The target was a helix-turn-helix domain-containing protein from Streptomyces: MPQGDKRSRRPVGYVLEGTWPGAVLDDHHGARVAQEVAARLRKVVDANGWSMVEVARRTGIDRLTVTRVLAGEVWPDLLTIATLEKTLDVDLWPGREPGNPPR

The starting design was a 77-residue minibinder: HLSPGEREALQAEIKKPLNKMKAGVIKIMKLADKIIDLLERLHGRENPAVKKFARKGDDAITAAIDTIAKALEAADQ

A model of the two together, with the target as the first chain:
């Protein structure tokens, strides 16, 4: 059950308006980073027309984990981000400035 | 006008069906993955109709998981 720390409140819990990951978020740096990761992941998946089955096959990451990252239900860990970036050949981590325009 | 105990009980009662819905969505997701894998094997991974079907299913599952997550967060308010 979610609590007051950043892990118990999922990234999607910071949505004020709109639909994740394109939504307007409450002021929370980590959630904005997770939003940018999800948005970039969505973009590369869309560009290639991959199903989640194909993403899981290419990345070796459990399909539910990928879906949870996209949905903002989980805080993506470093291993997950690094693996996605390497296997999909894309930059998902926005650095210190997640509010920059999507790339 | 809810006591802390009454508030917690109501929050738990709201979360029960939400967690059941989440489990149900996950079951649907696993079945959809099997169907998509079989369709890709039958028609090829690059078949446009299979890709379109898979994309619609993936989007629906992602949206459902997002909605349930938002509702669970709201129940903790």
């Amino acid at each position: 059950m979610p609590q007051g720390d950043k892990r118990s409140r999922r990234p999607v819990g910071y949505v004020l308006e709109g639909t994740w990951p394109g939504a307007v978020l409450d002021d929370h740096h980590g959630a904005r980073v997770a939003q940018e990761v999800a948005a970039r992941l969505r973009k590369v998946v869309d560009a290639n027309g991959w199903s989640m089955v194909e993403v899981a096959r290419r990345t070796g990451i459990d399909r539910l984990t990928v879906t949870r990252v996209l949905a903002g239900e989980v805080w993506p860990d470093l291993l997950t981000i690094a693996t996605l970036e390497k296997t999909l050949d894309v930059d998902l981590w926005p650095g210190r400035e997640p509010g920059n325009p999507p790339r | 006008h809810l006591s802390p105990g009454e508030r917690e009980a109501l929050q738990a009662e709201i979360k029960k069906p939400l967690n059941k819905m989440k489990a149900g969505v996950i079951k649907i997701m696993k079945l959809a993955d099997k169907i998509i894998d079989l369709l890709e094997r039958l028609h090829g991974r690059e078949n446009p109709a299979v890709k379109k079907f898979a994309r619609k299913g993936d989007d629906a599952i992602t949206a459902a998981i997002d909605t349930i997550a938002k509702a669970l967060e709201a129940a903790d308010q």

The site on the target combined nonpolar helical residues, including M52, V53, L64, L70 and A71, with the charged side chains of E54, R57, R63 and R68. Loops supplied G49, W50 and E73, and the N-terminal region added R10, V12 and V15. All structures and binding effects described here were computed, and experiments might show otherwise. Each step mutated the working design, meaning the best variant up to that point.

## Step 1: E40->N and R45->K

With E40->N in helix 1 and R45->K in the following loop, binding was expected to decrease. Neither this variant nor the starting design could be placed reliably on the target, so contacts offered no explanation. Both mutations were dropped.

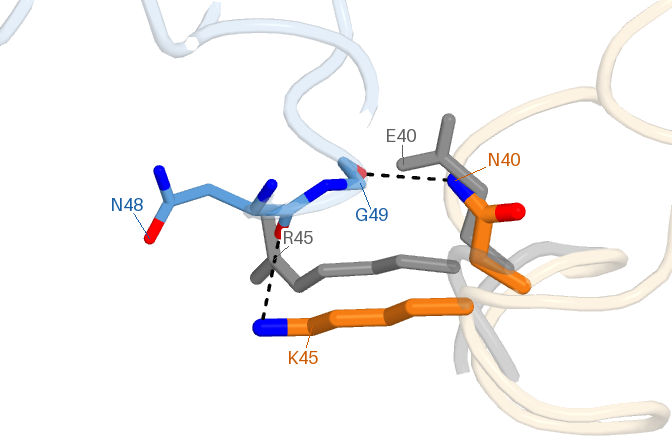
E40->N and R45->K, with the old binder overlaid on the new pose, old side chains gray, new ones orange, and target N48 and G49 blue. These views use one predicted model apiece and draw its polar contacts as dashes; the discussion ignores those that don't recur across predictions.

## Step 2: M29->S

With M29->S in helix 1, predicted binding came out weaker. Losing a long nonpolar side chain may have cost packing, although the pose remained uncertain. Methionine was retained.

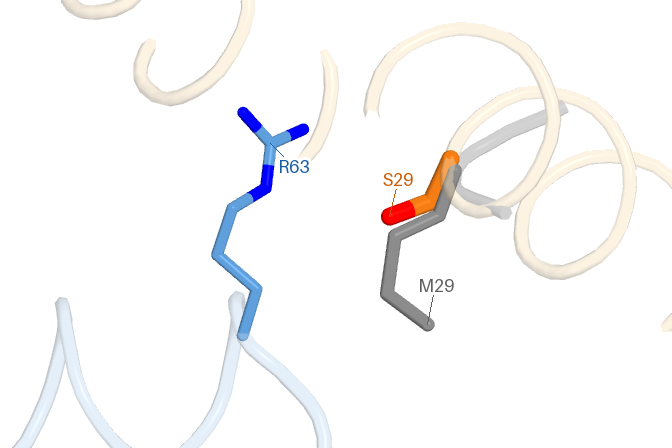
M29->S near target R63, with the old binder overlaid on the new pose.

## Step 3: D59->Q

The D59->Q variant was modelled as the weaker binder and set aside. It removed a negative charge from helix 2, but without a dependable pose no partner could be assigned to that charge.

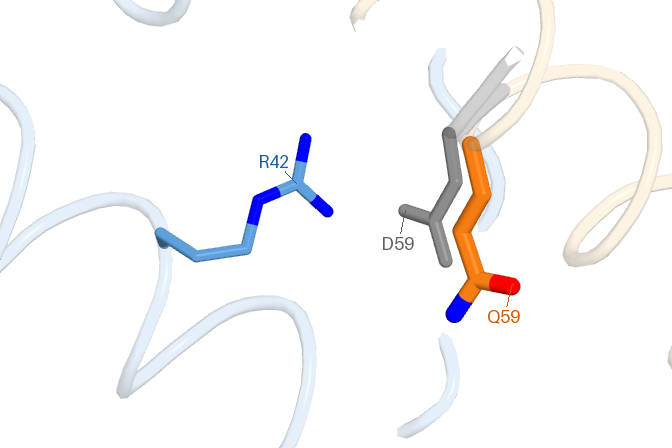
D59->Q with target R42.

## Step 4: D76->N

D76->N was, by prediction, a neutral change and was not kept. The charge near the end of helix 2 seemed to matter little, though the binding geometry was still unresolved.

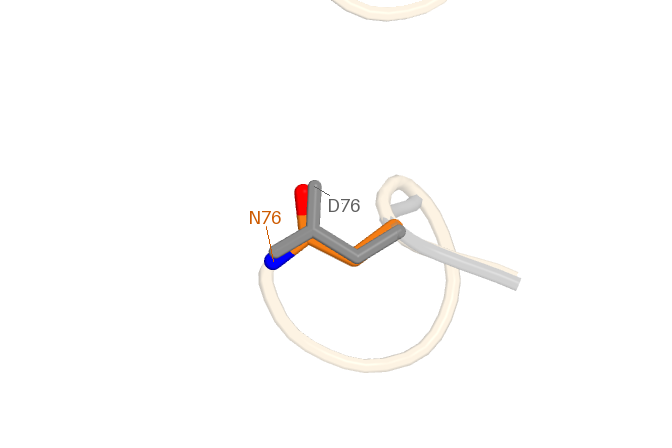
D76->N, with the old binder overlaid on the new pose and no target residue near enough to draw.

## Step 5: K51->G

For K51->G, the prediction was likely worse binding. Glycine may have destabilized helix 2 by making its backbone more flexible, but no trustworthy contacts were available. Lysine stayed.

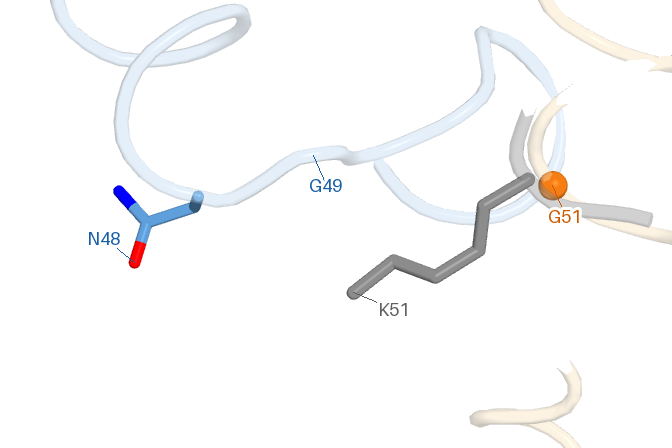
K51->G with target N48 and G49.

## Step 6: I26->M

After I26->M, the binder was predicted to hold the target more loosely. A branched side chain in helix 1 had become a flexible one, but the uncertain pose left the cause open. The starting sequence remained the working design.

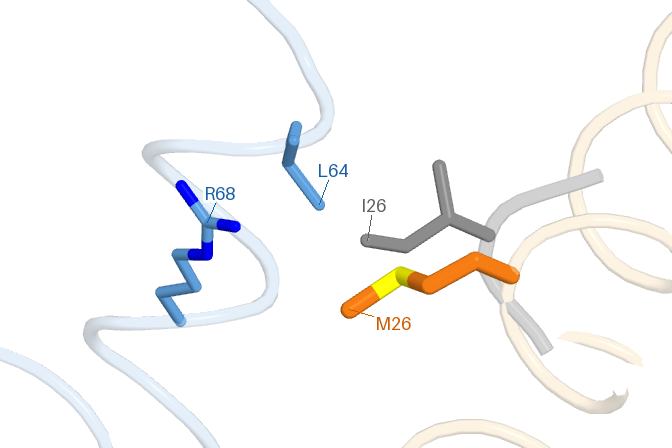
I26->M with target L64 and R68.

## Step 7: D37->I

Once D37->I was introduced in helix 1, binding was expected to increase greatly. The binder now took a well-defined pose, with I37 resting against target V53. Isoleucine probably suited this nonpolar surface better than aspartate, whose charge is costly to shield from water. The variant became the working design.

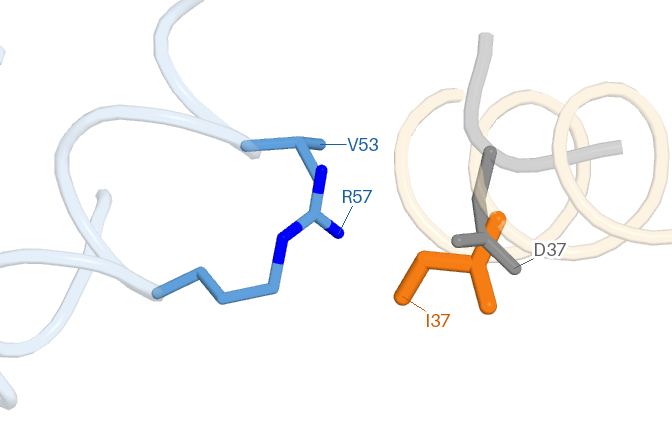
D37->I with target V53 and R57.

## Step 8: K22->L and I36->V

With K22->L and I36->V, both in helix 1, computed binding came out stronger. K22 had lacked a steady partner, whereas L22 grazed target R68; V36 lay against target V53, as I36 had. Removing a positive charge near arginine or trimming the side chain at 36 could have helped, but neither was tested alone. Both were carried forward.

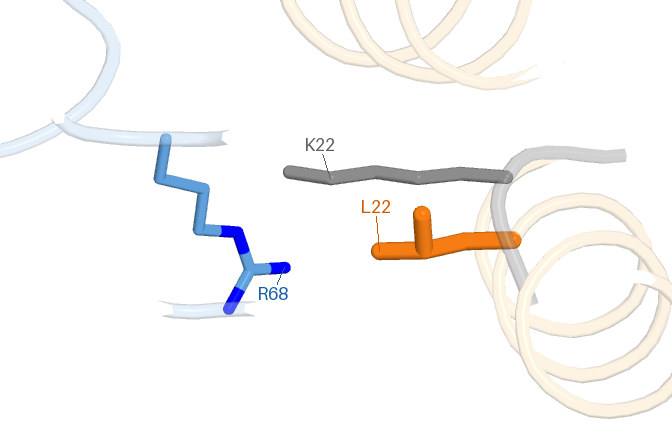
K22->L with target R68.

## Step 9: D66->S

The D66->S variant was modelled as the stronger binder and was adopted. In helix 2, D66 had sat close to the similarly charged target E73, and serine replaced this probable repulsion with a hydrogen bond. Elsewhere, binder T62 gained packing against target T67, while binder R55 lost its contacts with target G49 and W50.

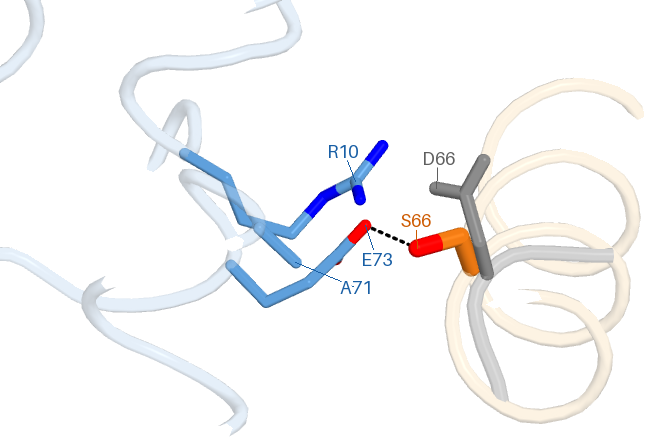
D66->S with target R10, A71 and E73.

## Step 10: D33->Y

D33->Y was a large predicted setback and was discarded. In helix 1, D33 had packed against target V53 and R63 and formed a salt bridge with the latter. Tyrosine found no steady contact, the pose shifted, and binder M29 left target R63. A bulky, uncharged ring apparently could not replace the compact carboxylate.

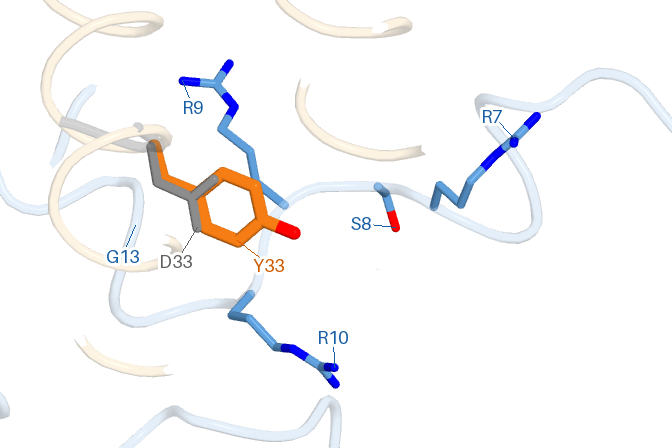
D33->Y with target R7, S8, R9, R10 and G13, the old binder overlaid on the new pose.

## Step 11: M29->H

For M29->H, the prediction was likely no change. Methionine had lain against target R63 and L64; histidine contacted target L64 and T67, hydrogen bonding to the threonine. In the shifted pose, binder R55 gained a hydrogen bond to the target W50 backbone, but binder D58 lost its salt bridge with target R63. Gains and losses may have cancelled, and M29 stayed.

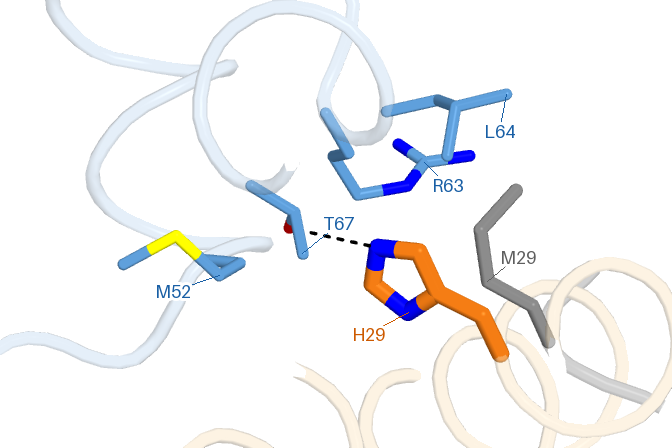
M29->H with target M52, R63, L64 and T67.

## Step 12: Q77->L

After Q77->L, the binder was predicted to hold on about as tightly as before. Neither side chain at the binder's C-terminus engaged the target consistently, and the mutation was left out.

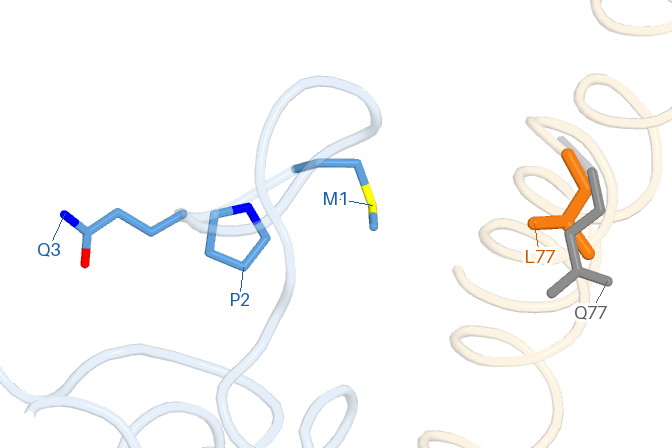
Q77->L with target M1, P2 and Q3.

## Step 13: K51->R and K70->R

Once K51->R and K70->R were made in helix 2, binding was expected to stay level. R51 turned slight contacts with target N48 and G49 into hydrogen bonds to their backbone. Where K70 had only brushed target R10, R70 brought its positive charge close to that arginine and formed a salt bridge with target E73. The binder's own E73 lost its salt bridge to target R10. These effects may have offset one another, and neither mutation was kept.

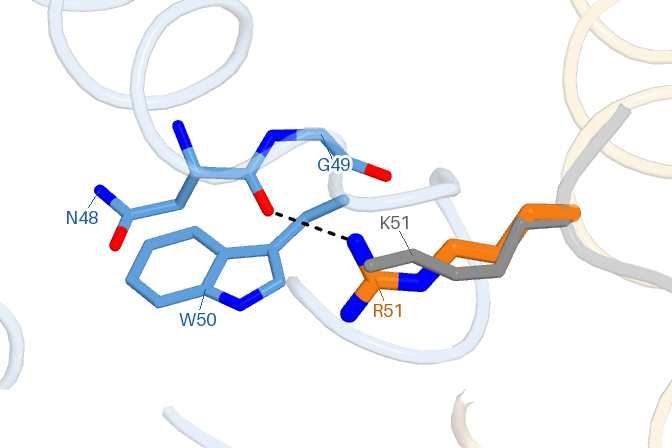
K51->R with target N48, G49 and W50.

## Step 14: E73->S

With E73->S in the binder's helix 2, predicted binding came out stronger. Serine gave up the salt bridge to target R10 and only skimmed target R9, R10 and G13, so local contacts did not explain the gain.

The benefit may have come from a shift in pose. Binder R55 settled against target G49 and W50, binder T62 moved from target T67 to L70, and binder R45 drew away from the like charge of target R58, although binder S66 lost its hydrogen bond to target E73. The mutation joined the working design.

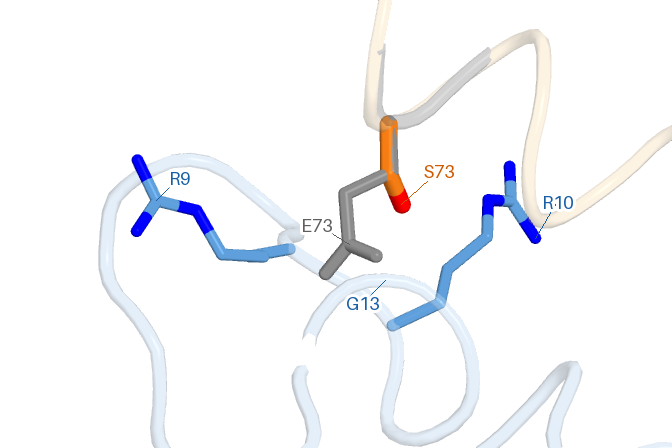
E73->S with target R9, R10 and G13, the old binder overlaid on the new pose.

## Step 15: L22->F

The L22->F variant was modelled as neither stronger nor weaker. L22 by now made only glancing contact with target E73, whereas phenylalanine packed against target R68 and E73. The added contact seemed to contribute little, and leucine was retained.

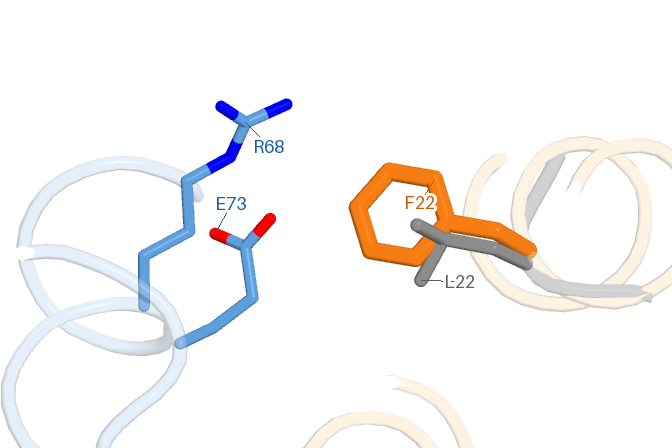
L22->F with target R68 and E73.

## Step 16: K51->L

K51->L was a neutral change by prediction and was not adopted. Lysine had lightly touched target N48 and G49, and leucine just reached G49. Since arginine had also been tolerated, the earlier result with glycine plausibly reflected helix stability more than lost charge.

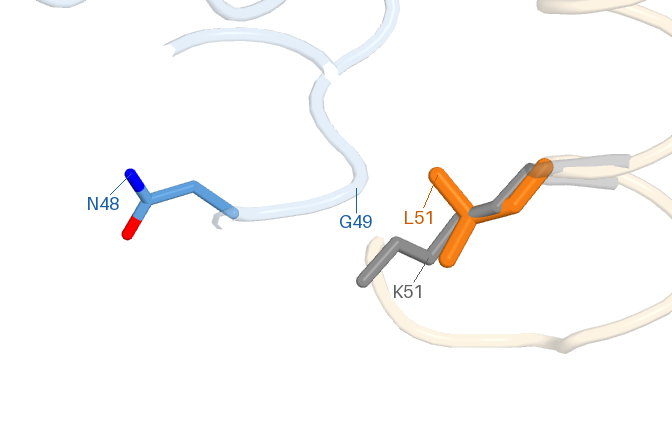
K51->L with target N48 and G49.

## Step 17: K70->Y

For K70->Y, the computed outcome was likely no change. Lysine had packed against target V12 and V15, presumably through its hydrocarbon stem, while tyrosine kept only the V12 contact. The ring offered no evident advantage, and K70 remained.

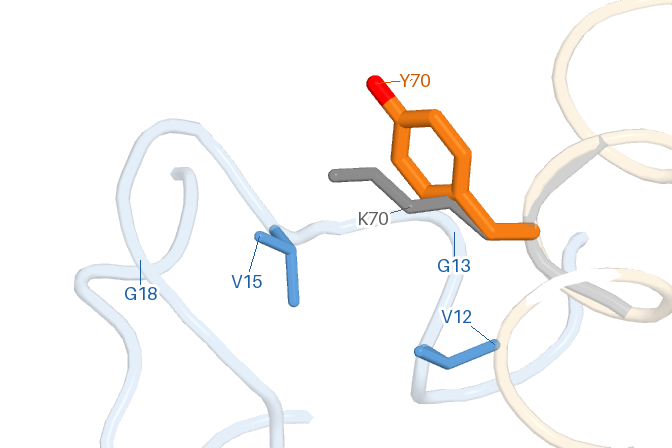
K70->Y with target V12, G13, V15 and G18.

## Step 18: D33->P

After D33->P, the binder was predicted to hold the target far more loosely. Proline still touched target R63 but lost the salt bridge and the packing against target V53. Binder D58 also lost its salt bridge to R63, and binder R55 left target G49 and W50. As with tyrosine, the missing carboxylate was a probable cause, perhaps compounded by distortion of helix 1. The mutation was rejected.

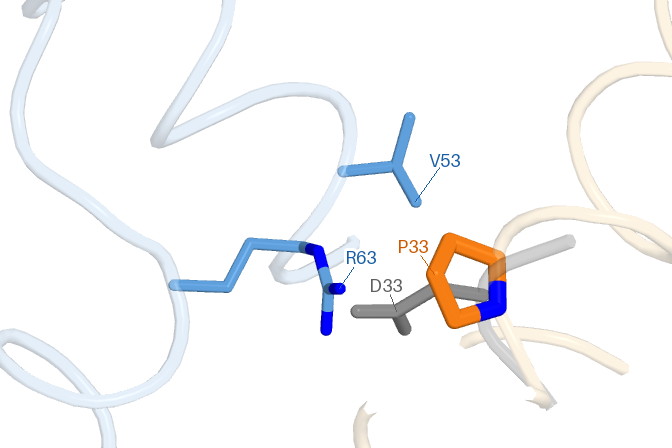
D33->P with target V53 and R63.

## The final design and its interface

The best design came from step 14 and carried K22->L, I36->V, D37->I, D66->S and E73->S. It had a confidently modelled interface and was predicted to bind far better than the start.

Its sequence was: HLSPGEREALQAEIKKPLNKMLAGVIKIMKLADKIVILLERLHGRENPAVKKFARKGDDAITAAISTIAKALSAADQ

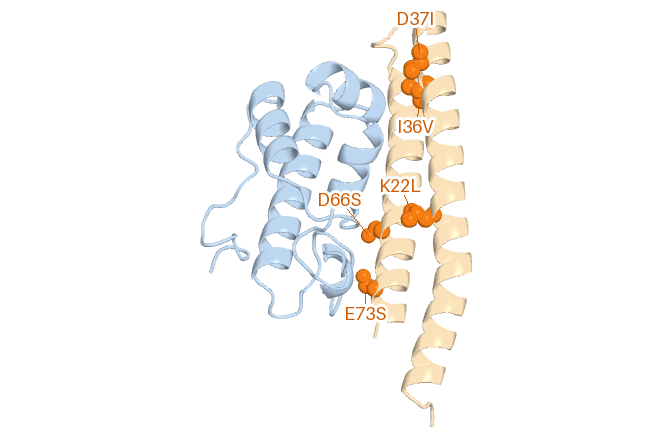
The final complex, with the target pale blue, the binder pale orange, and side chains differing from the start as orange spheres.

Along binder helix 1, the predictions favored aliphatic side chains at 36 and 37 against target V53, with binder I26 and M29 covering target L64. Between these patches they favored aspartate at 33, paired with target R63. Binder E40 and R45 formed salt bridges with target R57 and E54, respectively, though each also lay near a like charge.

In helix 2 of the favored design, D58 paired with target R63 and hydrogen bonded to the target M52 backbone, while binder R55 paired with target D46. Binder T62, I65 and A69 covered the target's L70, A71 and E73 surface, and binder K70 reached target V12 and V15. Small, neutral serine was preferred to an acid at binder positions 66 and 73, with S66 ultimately hydrogen bonding to the target A71 backbone.

The predictions argued most strongly against tyrosine or proline at binder position 33 and aspartate at 37. With less structural support, they also disfavored methionine at 26, serine at 29, glycine at 51, glutamine at 59 and the paired changes at 40 and 45. Aromatic rings at 22 or 70 and leucine at 51 or 77 brought no predicted gain.